# Designing a minibinder for 3-dehydroquinate dehydratase

The target is 3-dehydroquinate dehydratase from Dictyoglomus turgidum.

Target sequence: MIKVLVLHGPNLNLLGVREPNIYGRVDFQTLNNLILQKAKEREIEVEIKQSNFEGQLIDWIQEYRDWADAIIINPGALTHYSYSLRDALLAFGKPVIEVHISNIYKREEFRHHSVIAPVALGQISGFGVNSYLLALEAIFLYFNK

Starting binder: GLRRLRALLKLAKVLFYDAEEAIKEVLGEEYLNGPDSSVAMEVEPTEDDDSLIMTITFFDKDGERGRIRIRVTPEDEQ

The two are predicted to dock like this:
Amino acid sequence: MIKVLVLHGPNLNLLGVREPNIYGRVDFQTLNNLILQKAKEREIEVEIKQSNFEGQLIDWIQEYRDWADAIIINPGALTHYSYSLRDALLAFGKPVIEVHISNIYKREEFRHHSVIAPVALGQISGFGVNSYLLALEAIFLYFNK
Amino acid sequence: GLRRLRALLKLAKVLFYDAEEAIKEVLGEEYLNGPDSSVAMEVEPTEDDDSLIMTITFFDKDGERGRIRIRVTPEDEQ
């Protein structure tokens, strides 16, 4: 059974509360229920964690290093400048998929750059909750080739 | 070199067997075939190794909807 650590970075717990024109109307609980449902359909075991703290995300990456076959991470704004998070994901040494609910390439110029993308297998941006579901499908296909 | 050629061959498999299937399954066929939809694809080499980066960009009448970026490495079958 494929085991995936799903990490939500800063402010993702506010999904459905703020800026529906950017993030849609799906709330954080609904997002996580959809992730669990898709994972069940693909016989993927998931652990879902959220933190506003960079160090906590890093600690979970280290803690789950032996358990997880892959990581799906929405780093929030950390994607643009956190070399510490990048180094933790590189040290994980297994597939990482970076996801974003909004299309970061249609927003401010500084959001067009990701320091996570170079150490990730893929990046999926702008499909709402489906960015996570695409990541799960990609992981399923990656391991079942 | 040969490693770039192997990455290109693997990229074709990813595109036609994995990416199209995942897009249809999760997003729906209208992202590929809708009347106001279009798709652009770019492939570029990485500077640091023999990997290729494939970027699939989805558009509708209001502009760019989203992107999928995939890193394709010639020895990922290990």
């Amino acid at each position: 059974m494929i085991k995936v650590l799903v990490l939500h970075g800063p402010n993702l717990n506010l999904l459905g509360v703020r800026e529906p024109n950017i993030y849609g109307r799906v709330d954080f609980q609904t997002l996580n229920n959809l992730i669990l449902q898709k994972a069940k359909e693909r016989e993927i075991e998931v652990e879902i964690k959220q933190s506003n703290f960079e160090g906590q995300l890093i600690d979970w990456i280290q803690e789950y290093r032996d358990w997880a076959d892959a990581i799906i991470i929405n780093p929030g704004a950390l994607t643009h400048y956190s070399y510490s998070l990048r180094d933790a994901l590189l040290a994980f040494g297994k597939p990482v998929i970076e996801v974003h609910i909004s299309n970061i390439y249609k927003r401010e110029e500084f959001r067009h750059h990701s320091v996570i993308a170079p150490v990730a297998l893929g990046q999926i941006s702008g499909f709402g909750v489906n960015s996570y579901l695409l990541a799960l499908e990609a992981i399923f296909l990656y391991f079942n080739k | 070199g040969l490693r770039r050629l192997r990455a290109l061959l693997k990229l074709a498999k990813v595109l036609f067997y994995d990416a199209e299937e995942a897009i249809k399954e999760v997003l729906g066929e209208e992202y590929l075939n809708g009347p106001d939809s279009s798709v652009a694809m770019e492939v570029e080499p990485t500077e640091d190794d023999d990997s290729l980066i494939m970027t699939i960009t989805f558009f509708d009448k209001d502009g760019e909807r989203g992107r999928i970026r995939i890193r394709v490495t010639p020895e990922d079958e290990q």

Every structure and binding outcome described here comes from computational prediction rather than from experiment.

## Helix 1 and the surface around target F127

Round 1. What does L27E + F58Y + R69Q do to the starting design?

Prediction: The modelled interaction gets weaker, and the starting design is kept. In the binder's helix 1, L27 packs against target F127, N130 and L134, whereas E27 finds no steady partner. Y58 in strand 2 still meets target F127, and Q69 in strand 3 keeps the backbone hydrogen bond to target Q123. The binder also shifts: its V14 and L15 reach target L141 and A138, while its D18 loses both packing on target L141 and a salt bridge to target K145. Putting a charge against a largely hydrophobic patch is a plausible cause, but L27E is not tested alone.

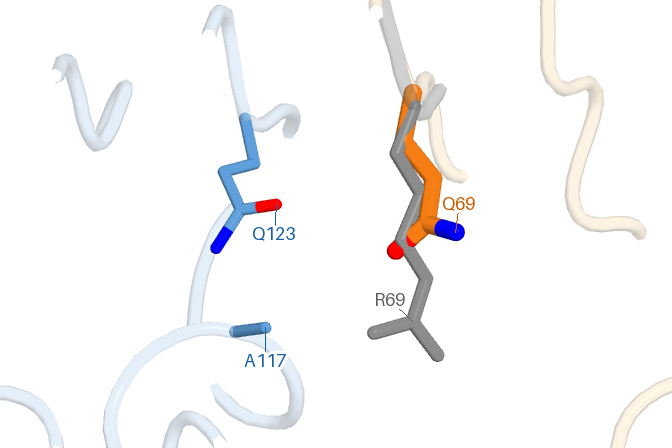
R69Q near target A117 and Q123, with the old side chain in gray, the new one in orange and target residues in blue. In every panel, a dashed line is a polar contact in that particular model; the discussion ignores those that don't recur across predictions.

Round 2. How does I68Y, in the binder's strand 3, fare?

Prediction: It is predicted to be severely damaging. I68 rests against target I124 and F127, and with tyrosine the binder can no longer be placed with confidence. The likely reason is that a space suited to a compact hydrocarbon cannot hold a larger ring with a polar tip.

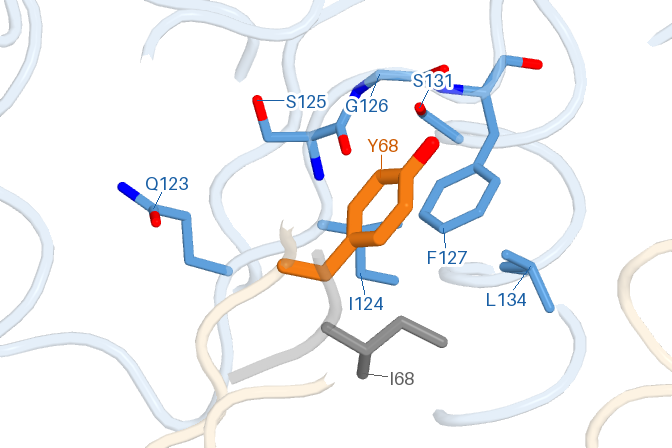
I68Y laid onto the earlier design's pose, near target Q123 to F127, S131 and L134.

Round 3. What follows from V26I in helix 1?

Prediction: The mutation is predicted to be tolerated, with no clear gain, and is not kept. Like valine, isoleucine lies against target N130, L133, L134 and E137. It adds a hydrogen bond from its backbone to target N130, while binder A22 loses contact with target E137. There appears to be room here for one more carbon.

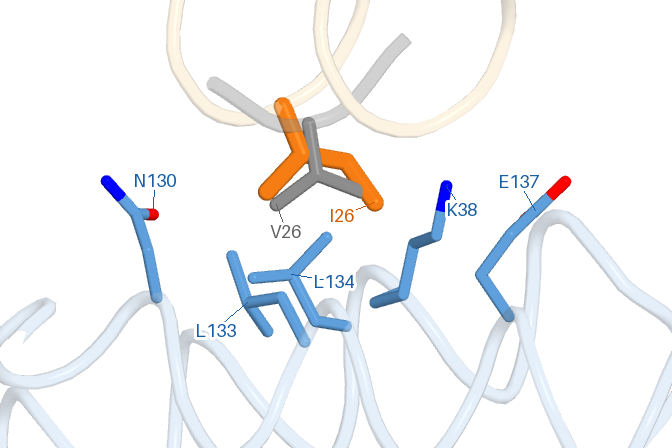
V26I beside target K38, N130, L133, L134 and E137.

Round 4. And I23D, about one turn earlier in the same helix?

Prediction: The modelled interaction gets much weaker. Binder I23 only grazes target L134, yet the aspartate variant has no reliable bound position. A charge may be costly beside this hydrophobic surface, or isoleucine may help hold the binder's own fold together. Light contact with the target does not make a residue dispensable.

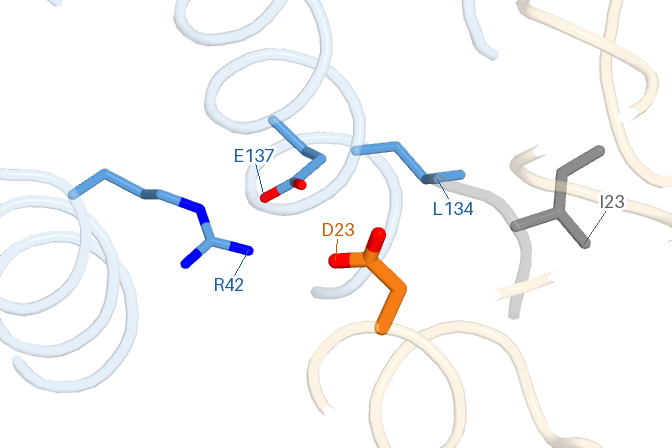
I23D laid onto the earlier design's pose, near target R42, L134 and E137.

## Strand 3 and its neighbours

Round 5. What is the effect of E64Y + R69N + R71E?

Prediction: Together they are predicted to be highly damaging. Binder E64, in the loop before strand 3, hydrogen-bonds to target N103. Y64 bonds to that residue through its backbone instead and spreads onto target Y105 and K106. N69 and E71 preserve the backbone pairing with target Q123 and L121, but position 71 stops packing on L121. Replacing both arginines also makes the strand more negative, which may matter. New contacts appear at binder R65 and I70 as well, so added contacts alone do not ensure a better prediction.

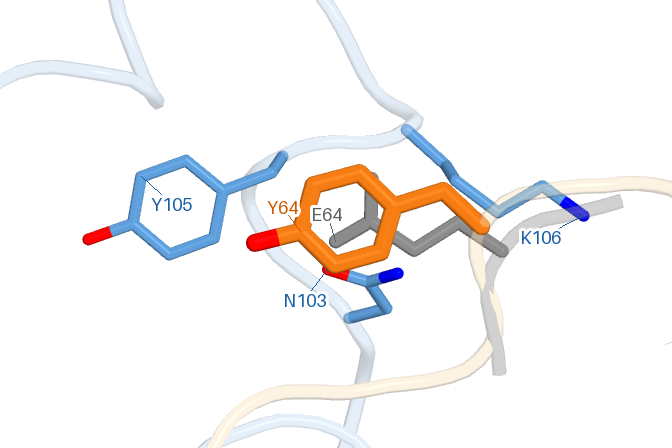
E64Y beside target N103, Y105 and K106.

Round 6. How does the binder respond to R67L + R69E + D76S?

Prediction: The result is a far weaker modelled interaction. Strand 3 keeps its backbone bonds to target S125 and Q123, but L67 lacks the packing that R67 makes on target Y105. Elsewhere, binder E64 loses its hydrogen bond to target N103, and binder R71 comes off target L121. Position 76, in the binder's tail, has no steady contact with either side chain. Backbone pairing seems insufficient without support from the surrounding side chains.

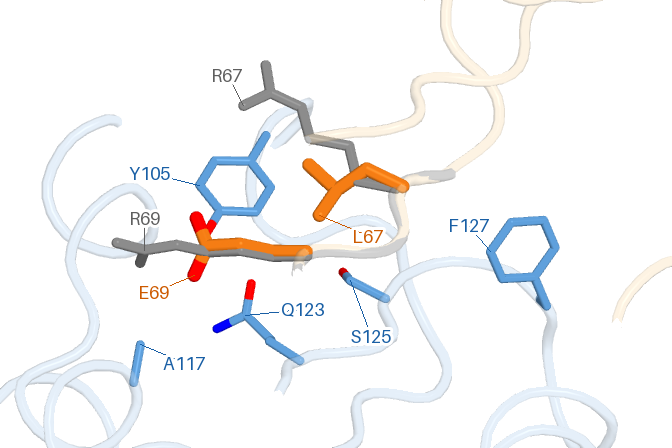
R67L + R69E near target Y105, A117, Q123, S125 and F127.

Round 7. What happens with V26Y + R67I + R71H?

Prediction: This set is predicted to be severely damaging, and no confident complex forms. The original binder residues all touch the target: V26 on the helix around L134, R67 on Y105 and R71 on L121. Tyrosine may be too bulky for a site that accepts valine and isoleucine, although either arginine replacement could also be responsible.

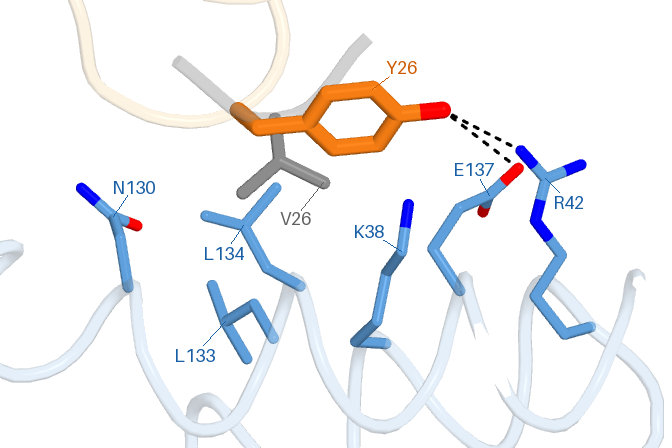
V26Y near target K38, R42, N130, L133, L134 and E137.

Round 8. Where does Y31I + R67E + R69D lead?

Prediction: The modelled interaction weakens sharply, and the binder's placement is uncertain. The mutations remove the helix 2 ring that lies against target F127 and turn two positive side chains on strand 3 negative. Either could hurt. Every variant that replaces binder R67 or R69 has fared worse, but always with other mutations present.

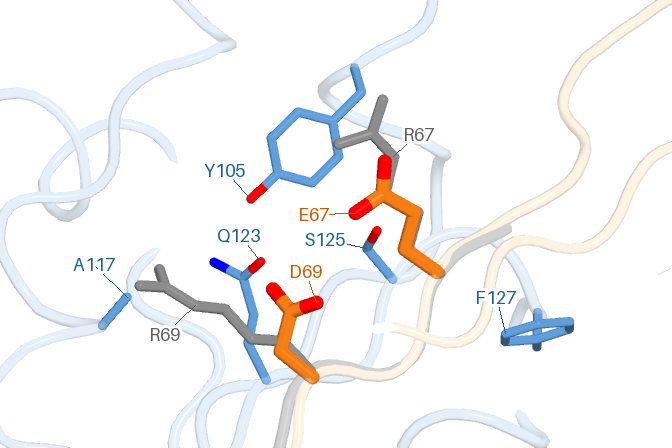
R67E + R69D near target Y105, A117, Q123, S125 and F127.

## The rim of the interface and the binder's tail

Round 9. What does E21D in helix 1 change?

Prediction: It is predicted to be tolerated, and the starting design remains the best design so far. Binder E21 sits near target E137, which has the same charge. The shorter aspartate withdraws from it, and binder R69 picks up contact with target A117. Since the outcome hardly moves, the repulsion is probably minor.

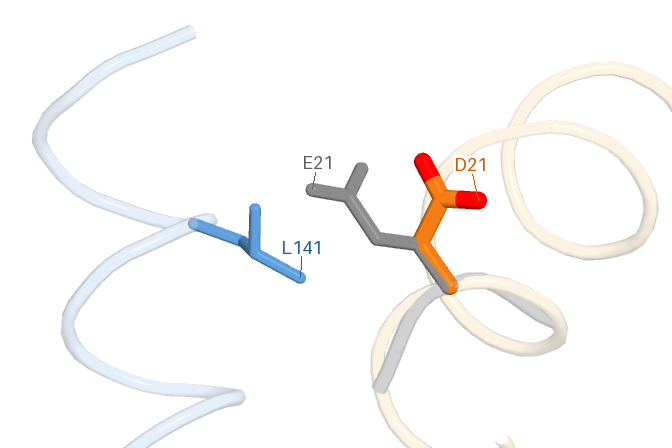
E21D, with target L141 drawn nearby.

Round 10. How does I70R in strand 3 turn out?

Prediction: The modelled interaction gets much stronger, and this variant becomes the best design so far. I70 only brushes target L121 and G122, while R70 packs against L121. Arginine's long hydrocarbon stem can cover a leucine while leaving its charged tip in water, which may be what suits this site.

The interface also adjusts elsewhere. Binder I23 settles onto target F127 and L134, and binder R69 meets target A117. Binder D18 gives up its packing on target L141 and its salt bridge to target K145, so neither appears essential.

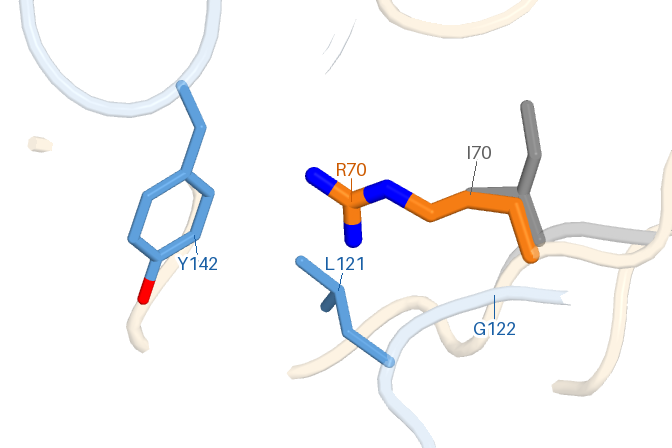
I70R beside target L121, G122 and Y142.

Round 11. With R70 in place, what comes of D76Q in the tail?

Prediction: This mutation is predicted to be very damaging and is dropped. D76 makes only glancing contact with target Y142, and Q76 has no steady partner. Binder R69 and R70 lose their packing on target A117 and L121, so the tail may influence how strand 3 sits. The local contacts do not explain so large an effect.

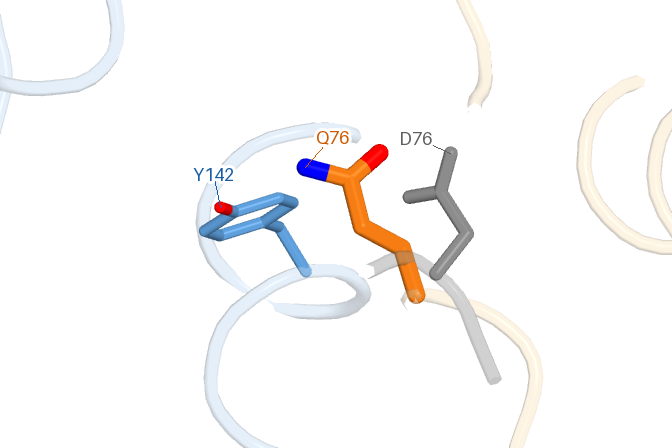
D76Q near target Y142.

## The start of strand 3 and the face of helix 1

Round 12. What does D18Q + G66A + E75D do?

Prediction: The combination is predicted to be advantageous, and all three mutations are carried forward. Binder G66, with no side chain, merely skims the target, whereas A66 sets a methyl group against target G126 and F127. Q18 touches target L141 as lightly as D18 did, and D75 loses the faint contact E75 had with target Y142. Filling a small gap with alanine is the most visible explanation, though the credit belongs to the set.

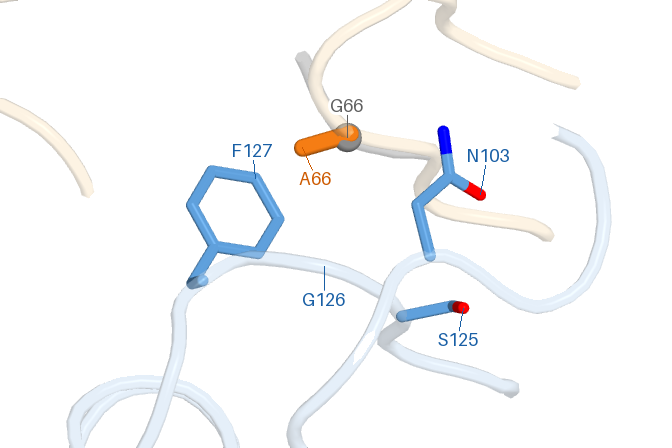
G66A beside target N103, S125, G126 and F127.

Round 13. What about L15W + D62S + R65T?

Prediction: Here the modelled interaction gets far weaker, and the round 12 design stands. Binder S62 forms hydrogen bonds to target K106, which D62 hardly reached, and binder R69 gains one to the backbone of target A117. T65, like R65, only brushes the area around target N103, and position 15 has no steady target contact before or after. These contacts do not account for the loss. One possibility is that the bulky tryptophan disturbs the binder's own packing.

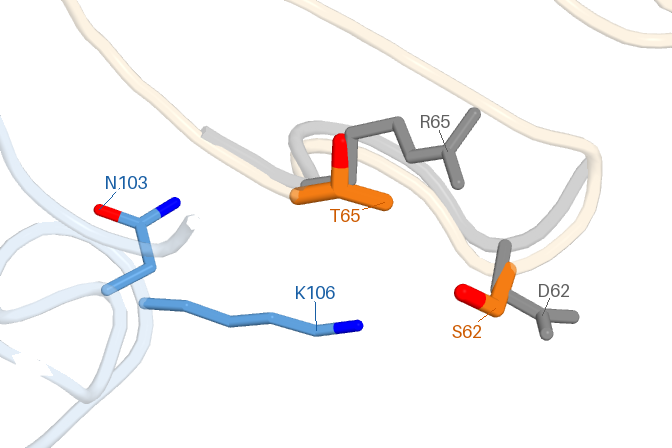
R65T + D62S near target N103 and K106.

Round 14. How does helix 1 fare with F16Y + A19Y + V26I?

Prediction: A stronger modelled interaction results, making this the best design so far. Binder Y19 reaches target A138, spanning a gap that alanine could not, and binder Q18 now packs on target L141. I26 covers target N130, L133 and L134 as valine did, and position 16 remains without a steady target contact. V26I alone made little difference in round 3, which points toward A19Y, although that test used an earlier design and F16Y could act indirectly.

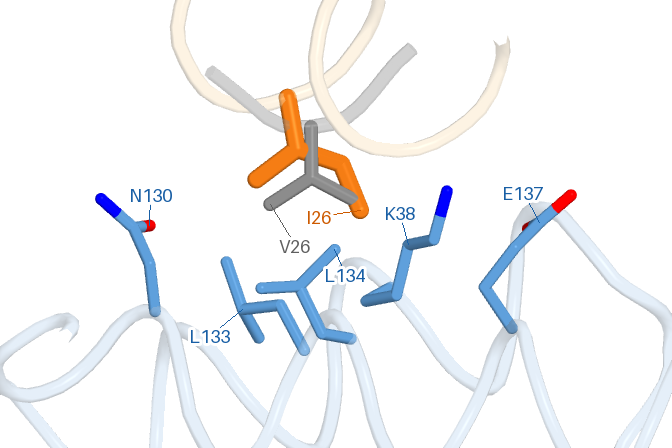
V26I near target K38, N130, L133, L134 and E137.

## The two ends of strand 3

Round 15. What is the result of R65K?

Prediction: The swap is predicted to be tolerated, leaving the best design so far unchanged. Both side chains are long and positive, and both make only slight contact with target N103 and G126. Arginine's particular tip seems unnecessary here.

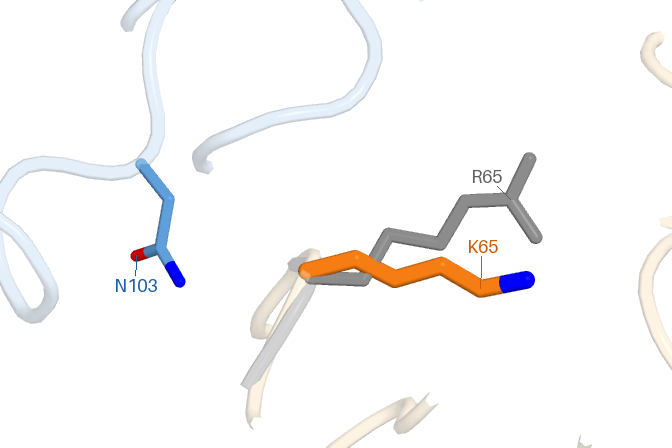
R65K near target N103.

Round 16. What does R71F do?

Prediction: The modelled interaction stays about as strong, and R71 is retained. Arginine hydrogen-bonds to the backbone of target P118. Phenylalanine cannot, but it packs on target P118 and L121, and the backbone pairing with L121 survives. Hydrophobic contact appears to compensate for the lost polar bond.

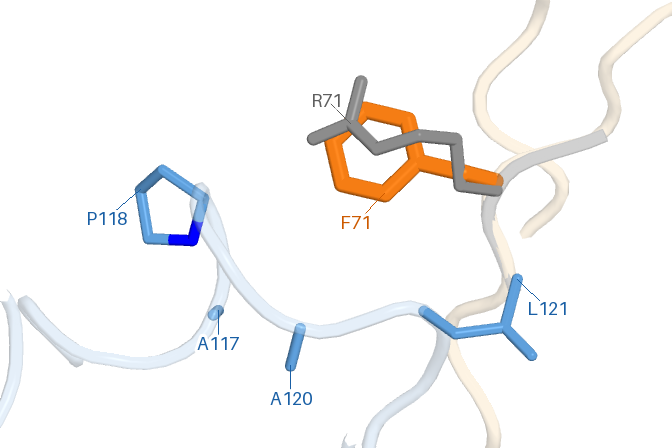
R71F beside target A117, P118, A120 and L121.

## The whole interface

The best design overall is the one from round 14, which carries F16Y + D18Q + A19Y + V26I + G66A + I70R + E75D. Its interface is modelled with confidence, and its predicted interaction is far stronger than that of the starting design.

Final binder: GLRRLRALLKLAKVLYYQYEEAIKEILGEEYLNGPDSSVAMEVEPTEDDDSLIMTITFFDKDGERARIRRRVTPDDEQ

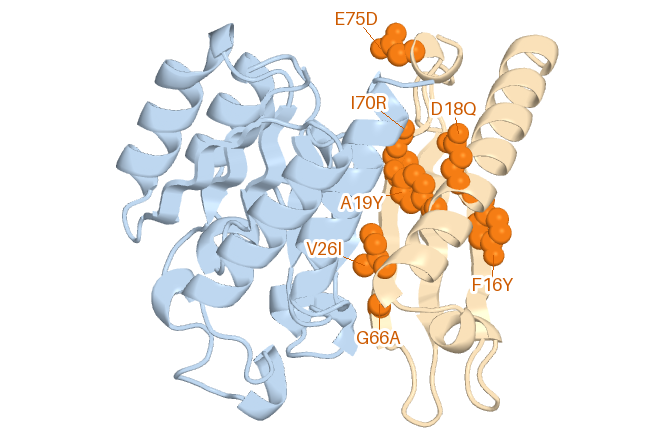
The final complex, with the target in pale blue, the binder in pale orange and side chains that differ from the start as orange spheres.

## What this target wants from a binder

The predictions favor a binder strand that pairs with the target's strand, with binder positions 67, 69 and 71 making backbone bonds to target S125, Q123 and L121. Arginine at binder position 70, lying against target L121, is the clearest single gain. Position 71 accepts arginine or phenylalanine. Keeping R67 against target Y105, R69 beside it on the strand and E64 against target N103 is the cautious choice, since none is tested alone.

Around target F127 and L134, the predictions favor closely fitted hydrophobic side chains: isoleucine at binder positions 23 and 68, valine or isoleucine at 26, leucine at 27 and aromatic rings at 31 and 58. A small alanine at 66 and a long-reaching tyrosine at 19 both belong to advantageous sets. At the rim, binder E25 keeps a salt bridge to target R42, while positions 21 and 65 accept conservative swaps.

The single mutations to avoid, by these predictions, are tyrosine at binder position 68, aspartate at 23 and glutamine in place of D76. With less certainty, they also argue against a charge at 27, a large ring at 26 and acidic replacements for the arginines of strand 3.